A binder for this site on the DUF2188 domain-containing protein from Sphingomonas has to satisfy charged and oily chemistry at close quarters. The target's strands display tyrosine, tryptophan and leucine side chains among lysines, an arginine and a glutamate, and the adjoining loops add further charge and exposed backbone. Covering the nonpolar groups also takes water away from their polar neighbours, which then need new partners.

The target sequence is: MADYKLYCLDRNGRIARRHDIVAEDDAAAVAIGRKIDPAVSCELWSGSRKVALLPAGGEPVLVNPPQPKSA

The binder is a nanobody (VHH) with this starting sequence: QVQLVESGGGLVQPGGSLRLSCAASGFTFEDYFMTWVRQAPGKGPEWIATIVEEESIEYADSTKGRFTISRDNAKNTLYLQMTSLKPEDTALYYCARSRGSLGPISAIDYRGPGTQVTVSS

Here is the predicted structure of the unmutated complex.
């Protein structure tokens, strides 16, 4: 489990809401974050690492997507 | 009105240290991403670091480990602690308010006039 921060921004770039997320991995944290505030754009962070951008009404954009692993 | 005023620049020898401050007013300081950018003569702007809060900080590779960004929301002040300064750190340093962290230069909506840092023997 890892700790994530979700910063949801208004149209002027002000942080309107802040959320703490605990999730197994980045993909789980993104899934949770998408549901919290889907009408606004949010940024998902884990410490000094930007994990993803969650655009309002759009698909998440991973900043450093995980490398795929062979089965 | 949004105001950002930097201070703490000056002339320092290589290997020295400086602490820059940025006094903010006219907006809810704690609710914005804050950024330091520098610009050397004849060069484009260079992003240094962005801070959202104490746990959410990103540094450029060129200054990671030598520079520390911090903020004091009670005093509406942004800081940049610089150590192990090199001549190539000579630049105008300015603080900026950011609309998130997507493209750290392009996200800036307000910046101050800057404070000059000169690293020379």
């Amino acid at each position: 489990m890892a700790d994530y921060k979700l910063y949801c921004l208004d149209r002027n770039g002000r942080i309107a809401r802040r959320h703490d997320i605990v999730a197994e991995d980045d993909a789980a944290a993104v899934a949770i974050g998408r549901k919290i505030d889907p009408a606004v754009s949010c940024e998902l962070w884990s410490g000094s690492r930007k994990v993803a951008l969650l655009p309002a009404g759009g698909e998440p954009v991973l900043v450093n997507p995980p490398q795929p692993k062979s089965a | 009105q949004v105001q950002l005023v930097e201070s703490g620049g000056g002339l320092v020898q290589p290997g020295g240290s400086l602490r820059l401050s940025c006094a903010a007013s006219g907006f809810t300081f704690e609710d914005y991403f804050m950024t330091w950018v520098r610009q050397a003569p004849g060069k484009g702007p260079e992003w240094i670091a962005t801070i959202v809060e104490e746990e959410s900080i990103e540094y450029a590779d060129s200054t990671k480990g030598r520079f520390t960004i911090s903020r004091d929301n009670a005093k509406n002040t942004l800081y940049l602690q610089m150590t192990s300064l090199k001549p190539e750190d000579t630049a105008l340093y300015y603080c900026a308010r950011s609309r998130g962290s997507l493209g750290p230069i392009s996200a800036i909506d307000y910046r101050g006039p800057g404070t000059q840092v000169t690293v020379s023997s």

Residues are numbered sequentially along each chain, without an antibody numbering scheme. All structures and changes in binding here are computed predictions, unconfirmed by measurement. Each design is built on the best design so far and compared with it, beginning with the starting nanobody.

Together, the Y32F, V52I and S101T replacements seem to hurt predicted binding. Phe32 in CDR1 still lies against the target's Gly13 and Arg14, and Ile52 in CDR2 against its Tyr7 and Trp45. Thr101 in CDR3 even adds a side-chain hydrogen bond to target Lys50. Elsewhere, however, the binder's Thr28, Phe33 and Glu58 lose their packing against target Arg14, Trp45 and Lys50, respectively. These conservative replacements may disturb the surrounding fit, though none can be blamed individually.

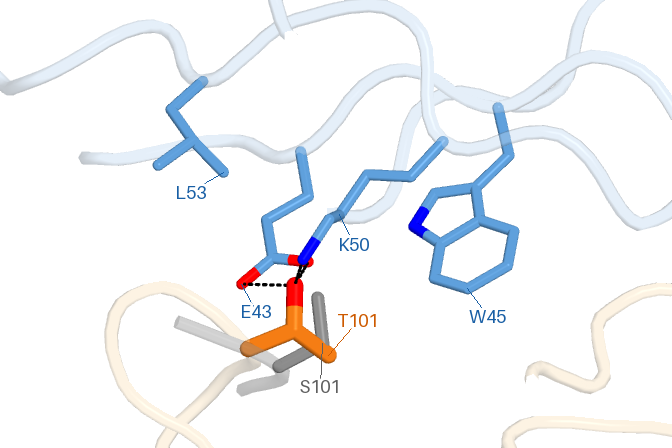
S101T is shown near Glu43, Trp45, Lys50 and Leu53, with the old side chain gray, the new one orange and these target residues blue. Dashes in these pictures mark polar contacts in a single prediction; some don't hold up in repeat predictions, and the text doesn't count them.

Applied to the starting binder, V52F is predicted to be detrimental to binding. Valine at this CDR2 position rests on the target's Tyr7 and Trp45, whereas phenylalanine keeps Tyr7 and trades Trp45 for Ile15 and Arg18. Binder Ser101 picks up contact with target Trp45, but binder Glu58 loses it, and binder Phe33 parts from target Glu43. The ring appears to find room at its neighbours' expense, and valine stays.

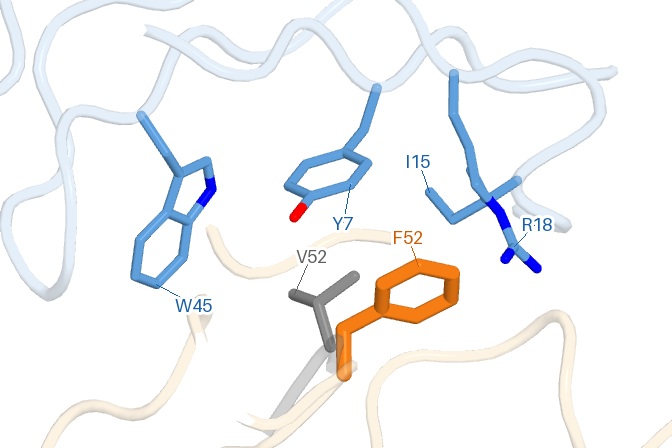
V52F is shown with target residues Tyr7, Ile15, Arg18 and Trp45.

The computed binding call for R99G in CDR3 is a loss. Arginine lies along Asn12 and Gly13 in a target loop, while glycine only grazes Gly13. The backbone hydrogen bond from binder Ser101 to target Lys50 also disappears. Removing the side chain probably costs direct packing and may leave CDR3 less well held, so arginine is retained.

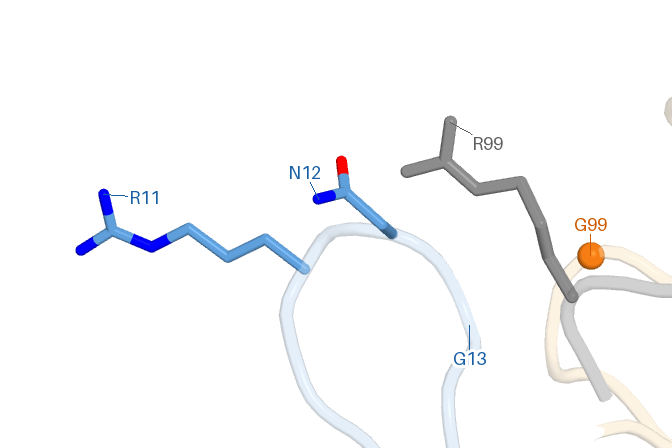
R99G is shown beside the target's Arg11, Asn12 and Gly13.

The G100Y replacement, next along CDR3, seems to hurt predicted binding badly. Glycine sits at the edge of contact with the target's Leu9, Gly13 and Glu43. Tyrosine, for all its size, only brushes Leu9 and Glu43, and binder Phe33 comes off target Trp45. These contacts do not explain so large a loss. The loop may need glycine's small size or backbone freedom, and glycine stays.

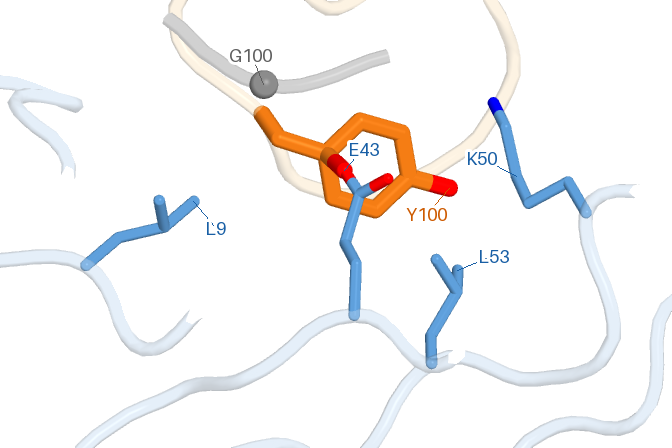
G100Y is shown with the target's Leu9, Glu43, Lys50 and Leu53.

Applied to this binder, L102F is predicted to be beneficial for binding. Leucine at this CDR3 position reaches only the target's Leu53. Phenylalanine keeps that contact and spreads across Glu43, Lys50, Ala52 and Val63, although binder Ser101 stops packing against target Lys50. A broad, flat ring plausibly suits this patch because the carbon stems of glutamate and lysine extend the nonpolar surface around them. This becomes the best design so far, and Phe102 is carried forward.

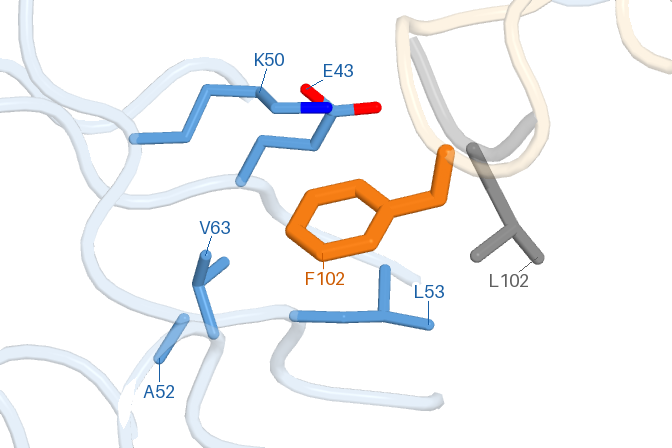
L102F is shown among target residues Glu43, Lys50, Ala52, Leu53 and Val63.

The modelled binding call for Y32E in CDR1 is a large loss. Tyrosine covers the target's Gly13 and Arg14; glutamate leaves Gly13 and forms a salt bridge with Arg14. Meanwhile, binder Asp31 loses its own salt bridge and packing with that arginine, binder Thr28 stops packing against it, and the like charge of binder Arg97 now lies close to it. New contacts from binder Phe33 to target Leu9, and between the backbones of binder Gly100 and target Gly13, do not compensate. The added acid appears to displace an existing partner while sacrificing an aromatic surface, and it is dropped.

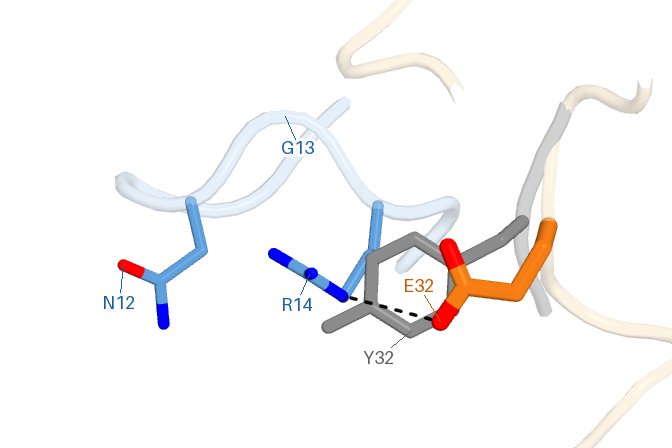
Y32E is shown beside the target's Asn12, Gly13 and Arg14.

The combination of S56T, I57D and R99S seems to weaken predicted binding. In CDR2, Thr56 keeps serine's contacts with target Tyr7 and Trp45, and position 57 stays at the fringe of the interface. The clearest difference is in CDR3, where Ser99 gives up arginine's packing against target Asn12 and Gly13. That echoes R99G, although the accompanying replacements may contribute. None is kept.

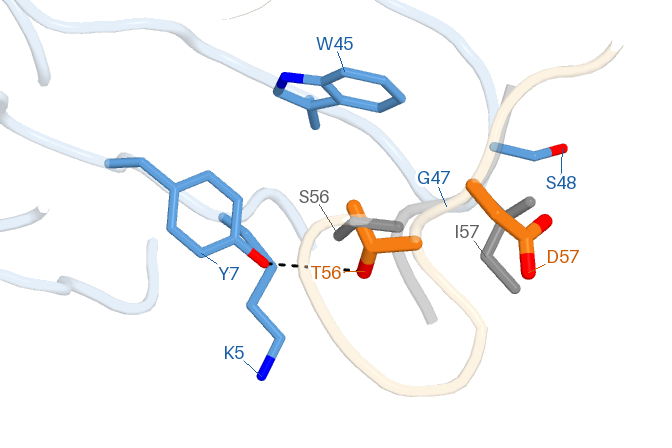
S56T and I57D are shown with target Lys5, Tyr7, Trp45, Gly47 and Ser48.

Applied together, Y32W, E53D and E54P are predicted to benefit binding. Trp32 keeps tyrosine's contacts with the target's Gly13 and Arg14 and extends to Asn12. In CDR2, the shorter Asp53 preserves the hydrogen bond to target Tyr7 and the salt bridge with target Arg18, while binder Val52 slips off target Trp45. Position 54 has no lasting contact before or after. Wider aromatic coverage or a loop stiffened by proline could be responsible, but the effects cannot be separated. All three replacements enter the best design so far.

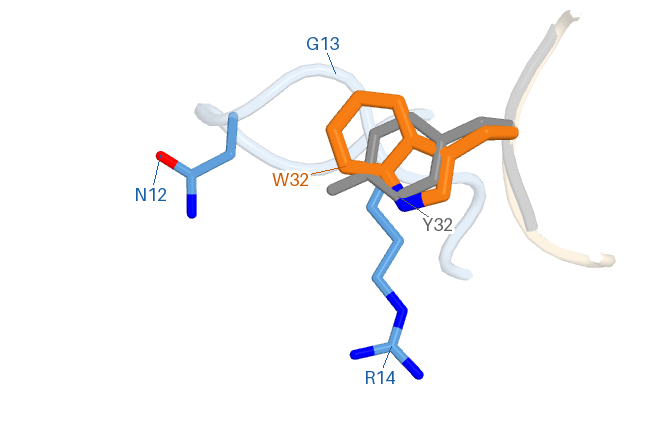
Y32W is shown with target residues Asn12, Gly13 and Arg14.

The computed call for F102Q is a loss of binding. Glutamine retains contact with the target's Leu53 but gives up Glu43, Lys50, Ala52 and Val63. A flexible, polar side chain seems a poor substitute for the ring on this patch, so phenylalanine stays.

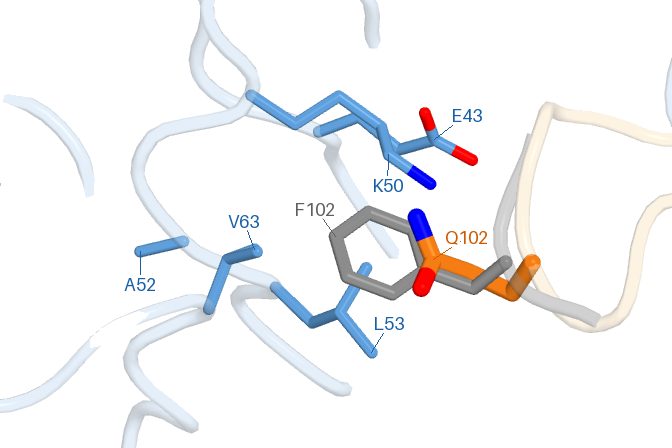
F102Q is shown with the target's Glu43, Lys50, Ala52, Leu53 and Val63.

The W32Y, P54E and S56N replacements together seem to hurt modelled binding. Returning to Tyr32 forfeits contact with target Asn12, and Glu54, like proline, finds no stable partner. Asn56 keeps serine's contacts and adds a hydrogen bond to the backbone of target Gly47, while binder Glu55 loses its salt bridge with target Lys5. The result is consistent with a useful role for Trp32 or Pro54, but leaves the effect of asparagine unresolved. The design is set aside.

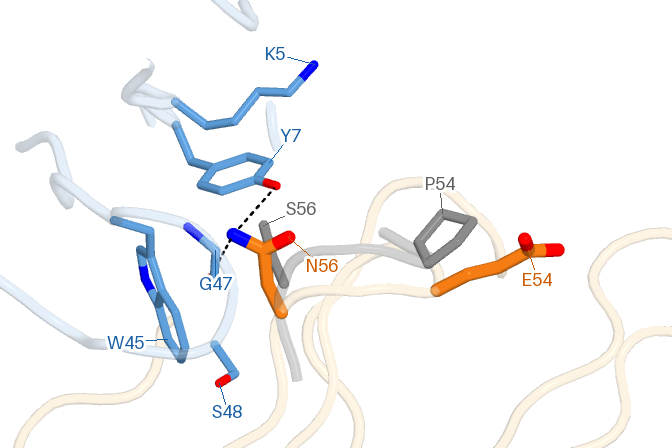
S56N and P54E are shown with target Lys5, Tyr7, Trp45, Gly47 and Ser48.

On its own, S56H is predicted to be detrimental to binding. Like serine, histidine hydrogen-bonds to the target's Tyr7 and rests against Tyr7 and Trp45, and it also reaches Lys5 and Gly47. The salt bridge from binder Glu55 to target Lys5 is lost, and the extra packing may be too little to repay it. Histidine is not kept.

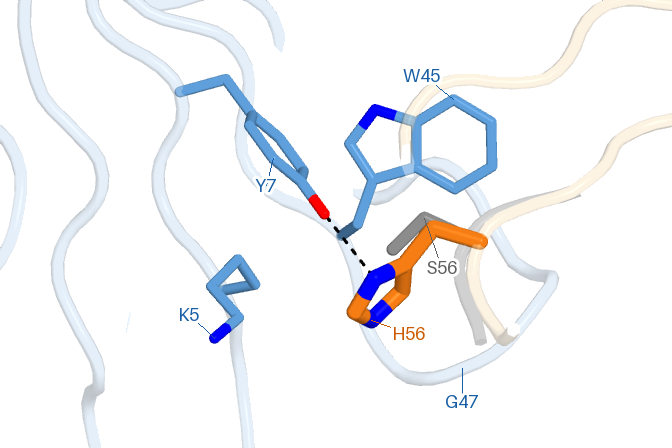
S56H is shown near the target's Lys5, Tyr7, Trp45 and Gly47.

The modelled binding call for F102L is a loss. Restoring leucine shrinks this position's footprint to the target's Leu53 alone. Since nonpolar leucine surrenders the same contacts as polar glutamine, the ring's size and shape probably matter beyond simple hydrophobicity. Phe102 remains.

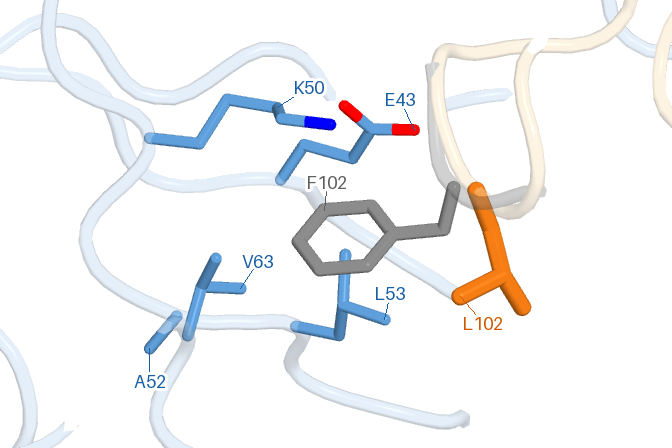
F102L is shown among target residues Glu43, Lys50, Ala52, Leu53 and Val63.

Combining D31L, F33H and F102Q seems to hurt predicted binding severely. In CDR1, Leu31 keeps the backbone hydrogen bond with target Ile15 but cannot form aspartate's salt bridges with target Arg14 and Arg18. Binder Phe33 lies against the target's Tyr7, Ile15, Glu43 and Trp45, whereas histidine packs only against Ile15 and hydrogen-bonds to Glu43. Gln102 hardly reaches the target, and binder Thr28 loses its hydrogen bond to target Arg14, though binder Val52 regains target Trp45. With charge pairing and aromatic packing eroded at once, the loss cannot be assigned to one replacement, and all are discarded.

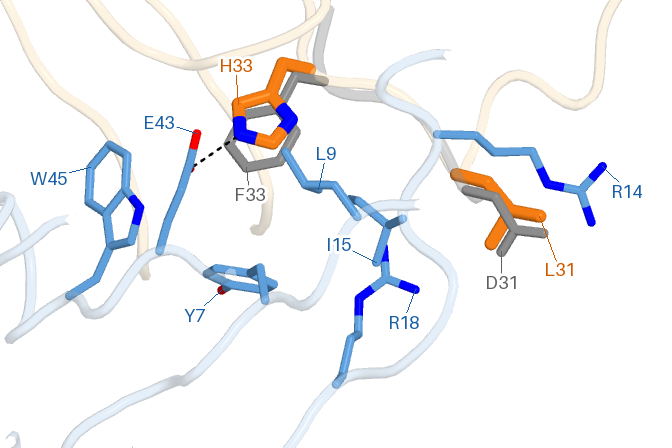
F33H and D31L are shown with target residues including Tyr7, Arg14, Ile15, Arg18 and Glu43.

Applied to the best design so far, S56Y is predicted to be roughly neutral for binding. Tyrosine adds packing against the target's Lys5 and Gly47 but lacks serine's hydrogen bond to target Tyr7, and binder Glu55 again loses its salt bridge. Gains and losses may cancel, so serine stays. Bulk is evidently tolerated here, though the contacts do not explain why tyrosine fares better than histidine.

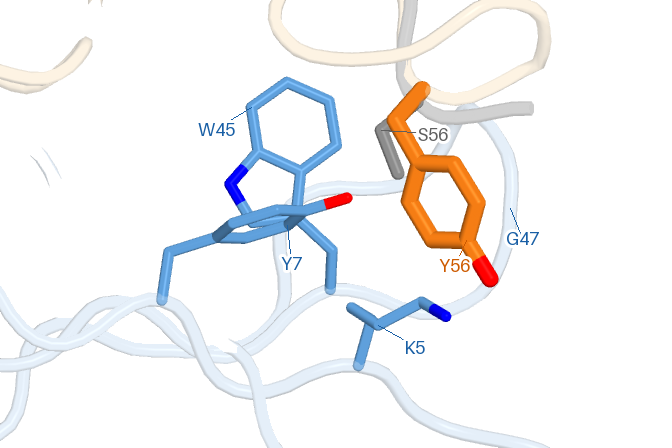
S56Y is shown with target residues Lys5, Tyr7, Trp45 and Gly47.

The computed binding call for S56Q is a gain. Glutamine preserves the hydrogen bond to the target's Tyr7 and the packing against Tyr7 and Trp45, and adds a hydrogen bond to its backbone at Gly47. Binder Ser101 also gains a hydrogen bond to target Lys50. These additions appear to outweigh the loss of binder Glu55's salt bridge and of packing by binder Phe33 and Glu58 against target Trp45. Asparagine makes the same direct contacts, but its accompanying replacements prevent a fair comparison. Gln56 joins the best design so far.

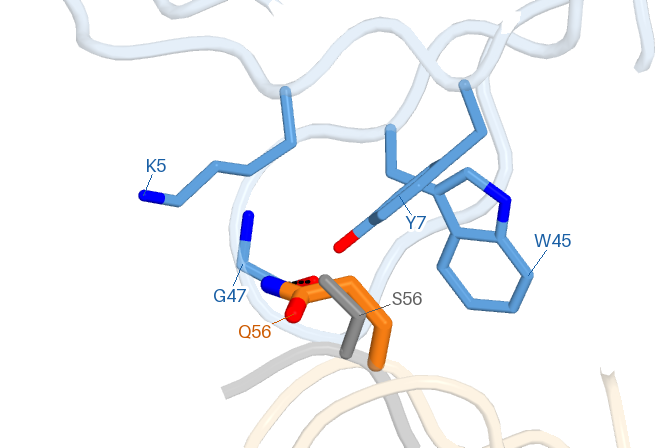
S56Q is shown beside the target's Lys5, Tyr7, Trp45 and Gly47.

With Gln56 in place, the F102L replacement seems to hurt predicted binding. Leucine once more holds only the target's Leu53, and a new backbone hydrogen bond between binder Glu55 and target Ser48 does not make up the difference. Phenylalanine is retained.

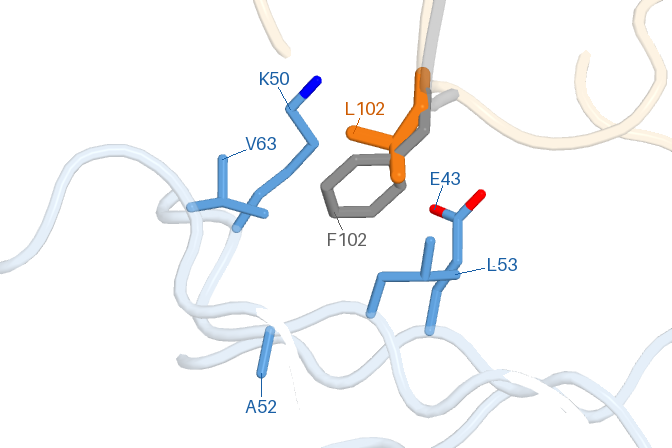
F102L is shown with the target's Glu43, Lys50, Ala52, Leu53 and Val63.

The best design overall carries Y32W, E53D, E54P, S56Q and L102F. It is predicted to bind far better than the starting nanobody, and its interface is modelled with confidence.

Its sequence is: QVQLVESGGGLVQPGGSLRLSCAASGFTFEDWFMTWVRQAPGKGPEWIATIVDPEQIEYADSTKGRFTISRDNAKNTLYLQMTSLKPEDTALYYCARSRGSFGPISAIDYRGPGTQVTVSS

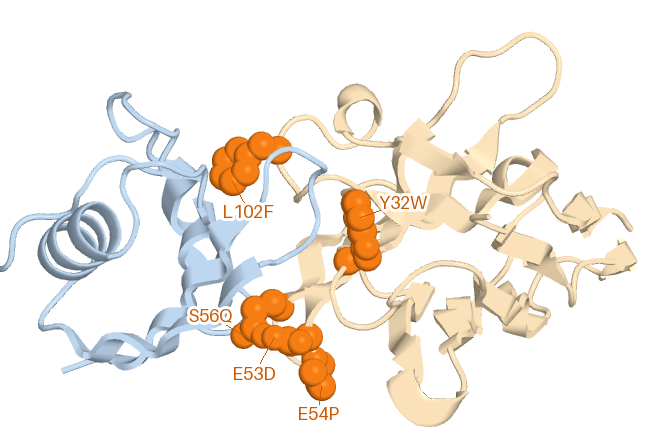
The whole final complex is shown with the target pale blue, the binder pale orange and the side chains that differ from the start as orange spheres.

For this target, the predictions favor aromatic packing supported by well-placed polar groups. The best-supported choice is phenylalanine at binder position 102, covering the patch around target Ala52, Leu53 and Val63. Glutamine is favored at 56, where it links target Tyr7 to the Gly47 backbone. Tryptophan at 32 covers the target's Asn12 to Arg14 loop, and phenylalanine at 33 meets its Tyr7 and Ile15, though support for these, as for binder Pro54, comes from combined replacements. The binder's acidic Asp31, Asp53 and Glu58 pair with the target's basic Arg14, Arg18 and Lys50, while its Ser101 hydrogen-bonds to target Glu43 and Lys50.

The predictions also favor keeping the binder's Val52, Arg99 and Gly100. They argue against a large ring at 52 or 100, a short side chain at 99, histidine at 56, leucine or glutamine at 102, and an acid at 32 that competes for an arginine already paired.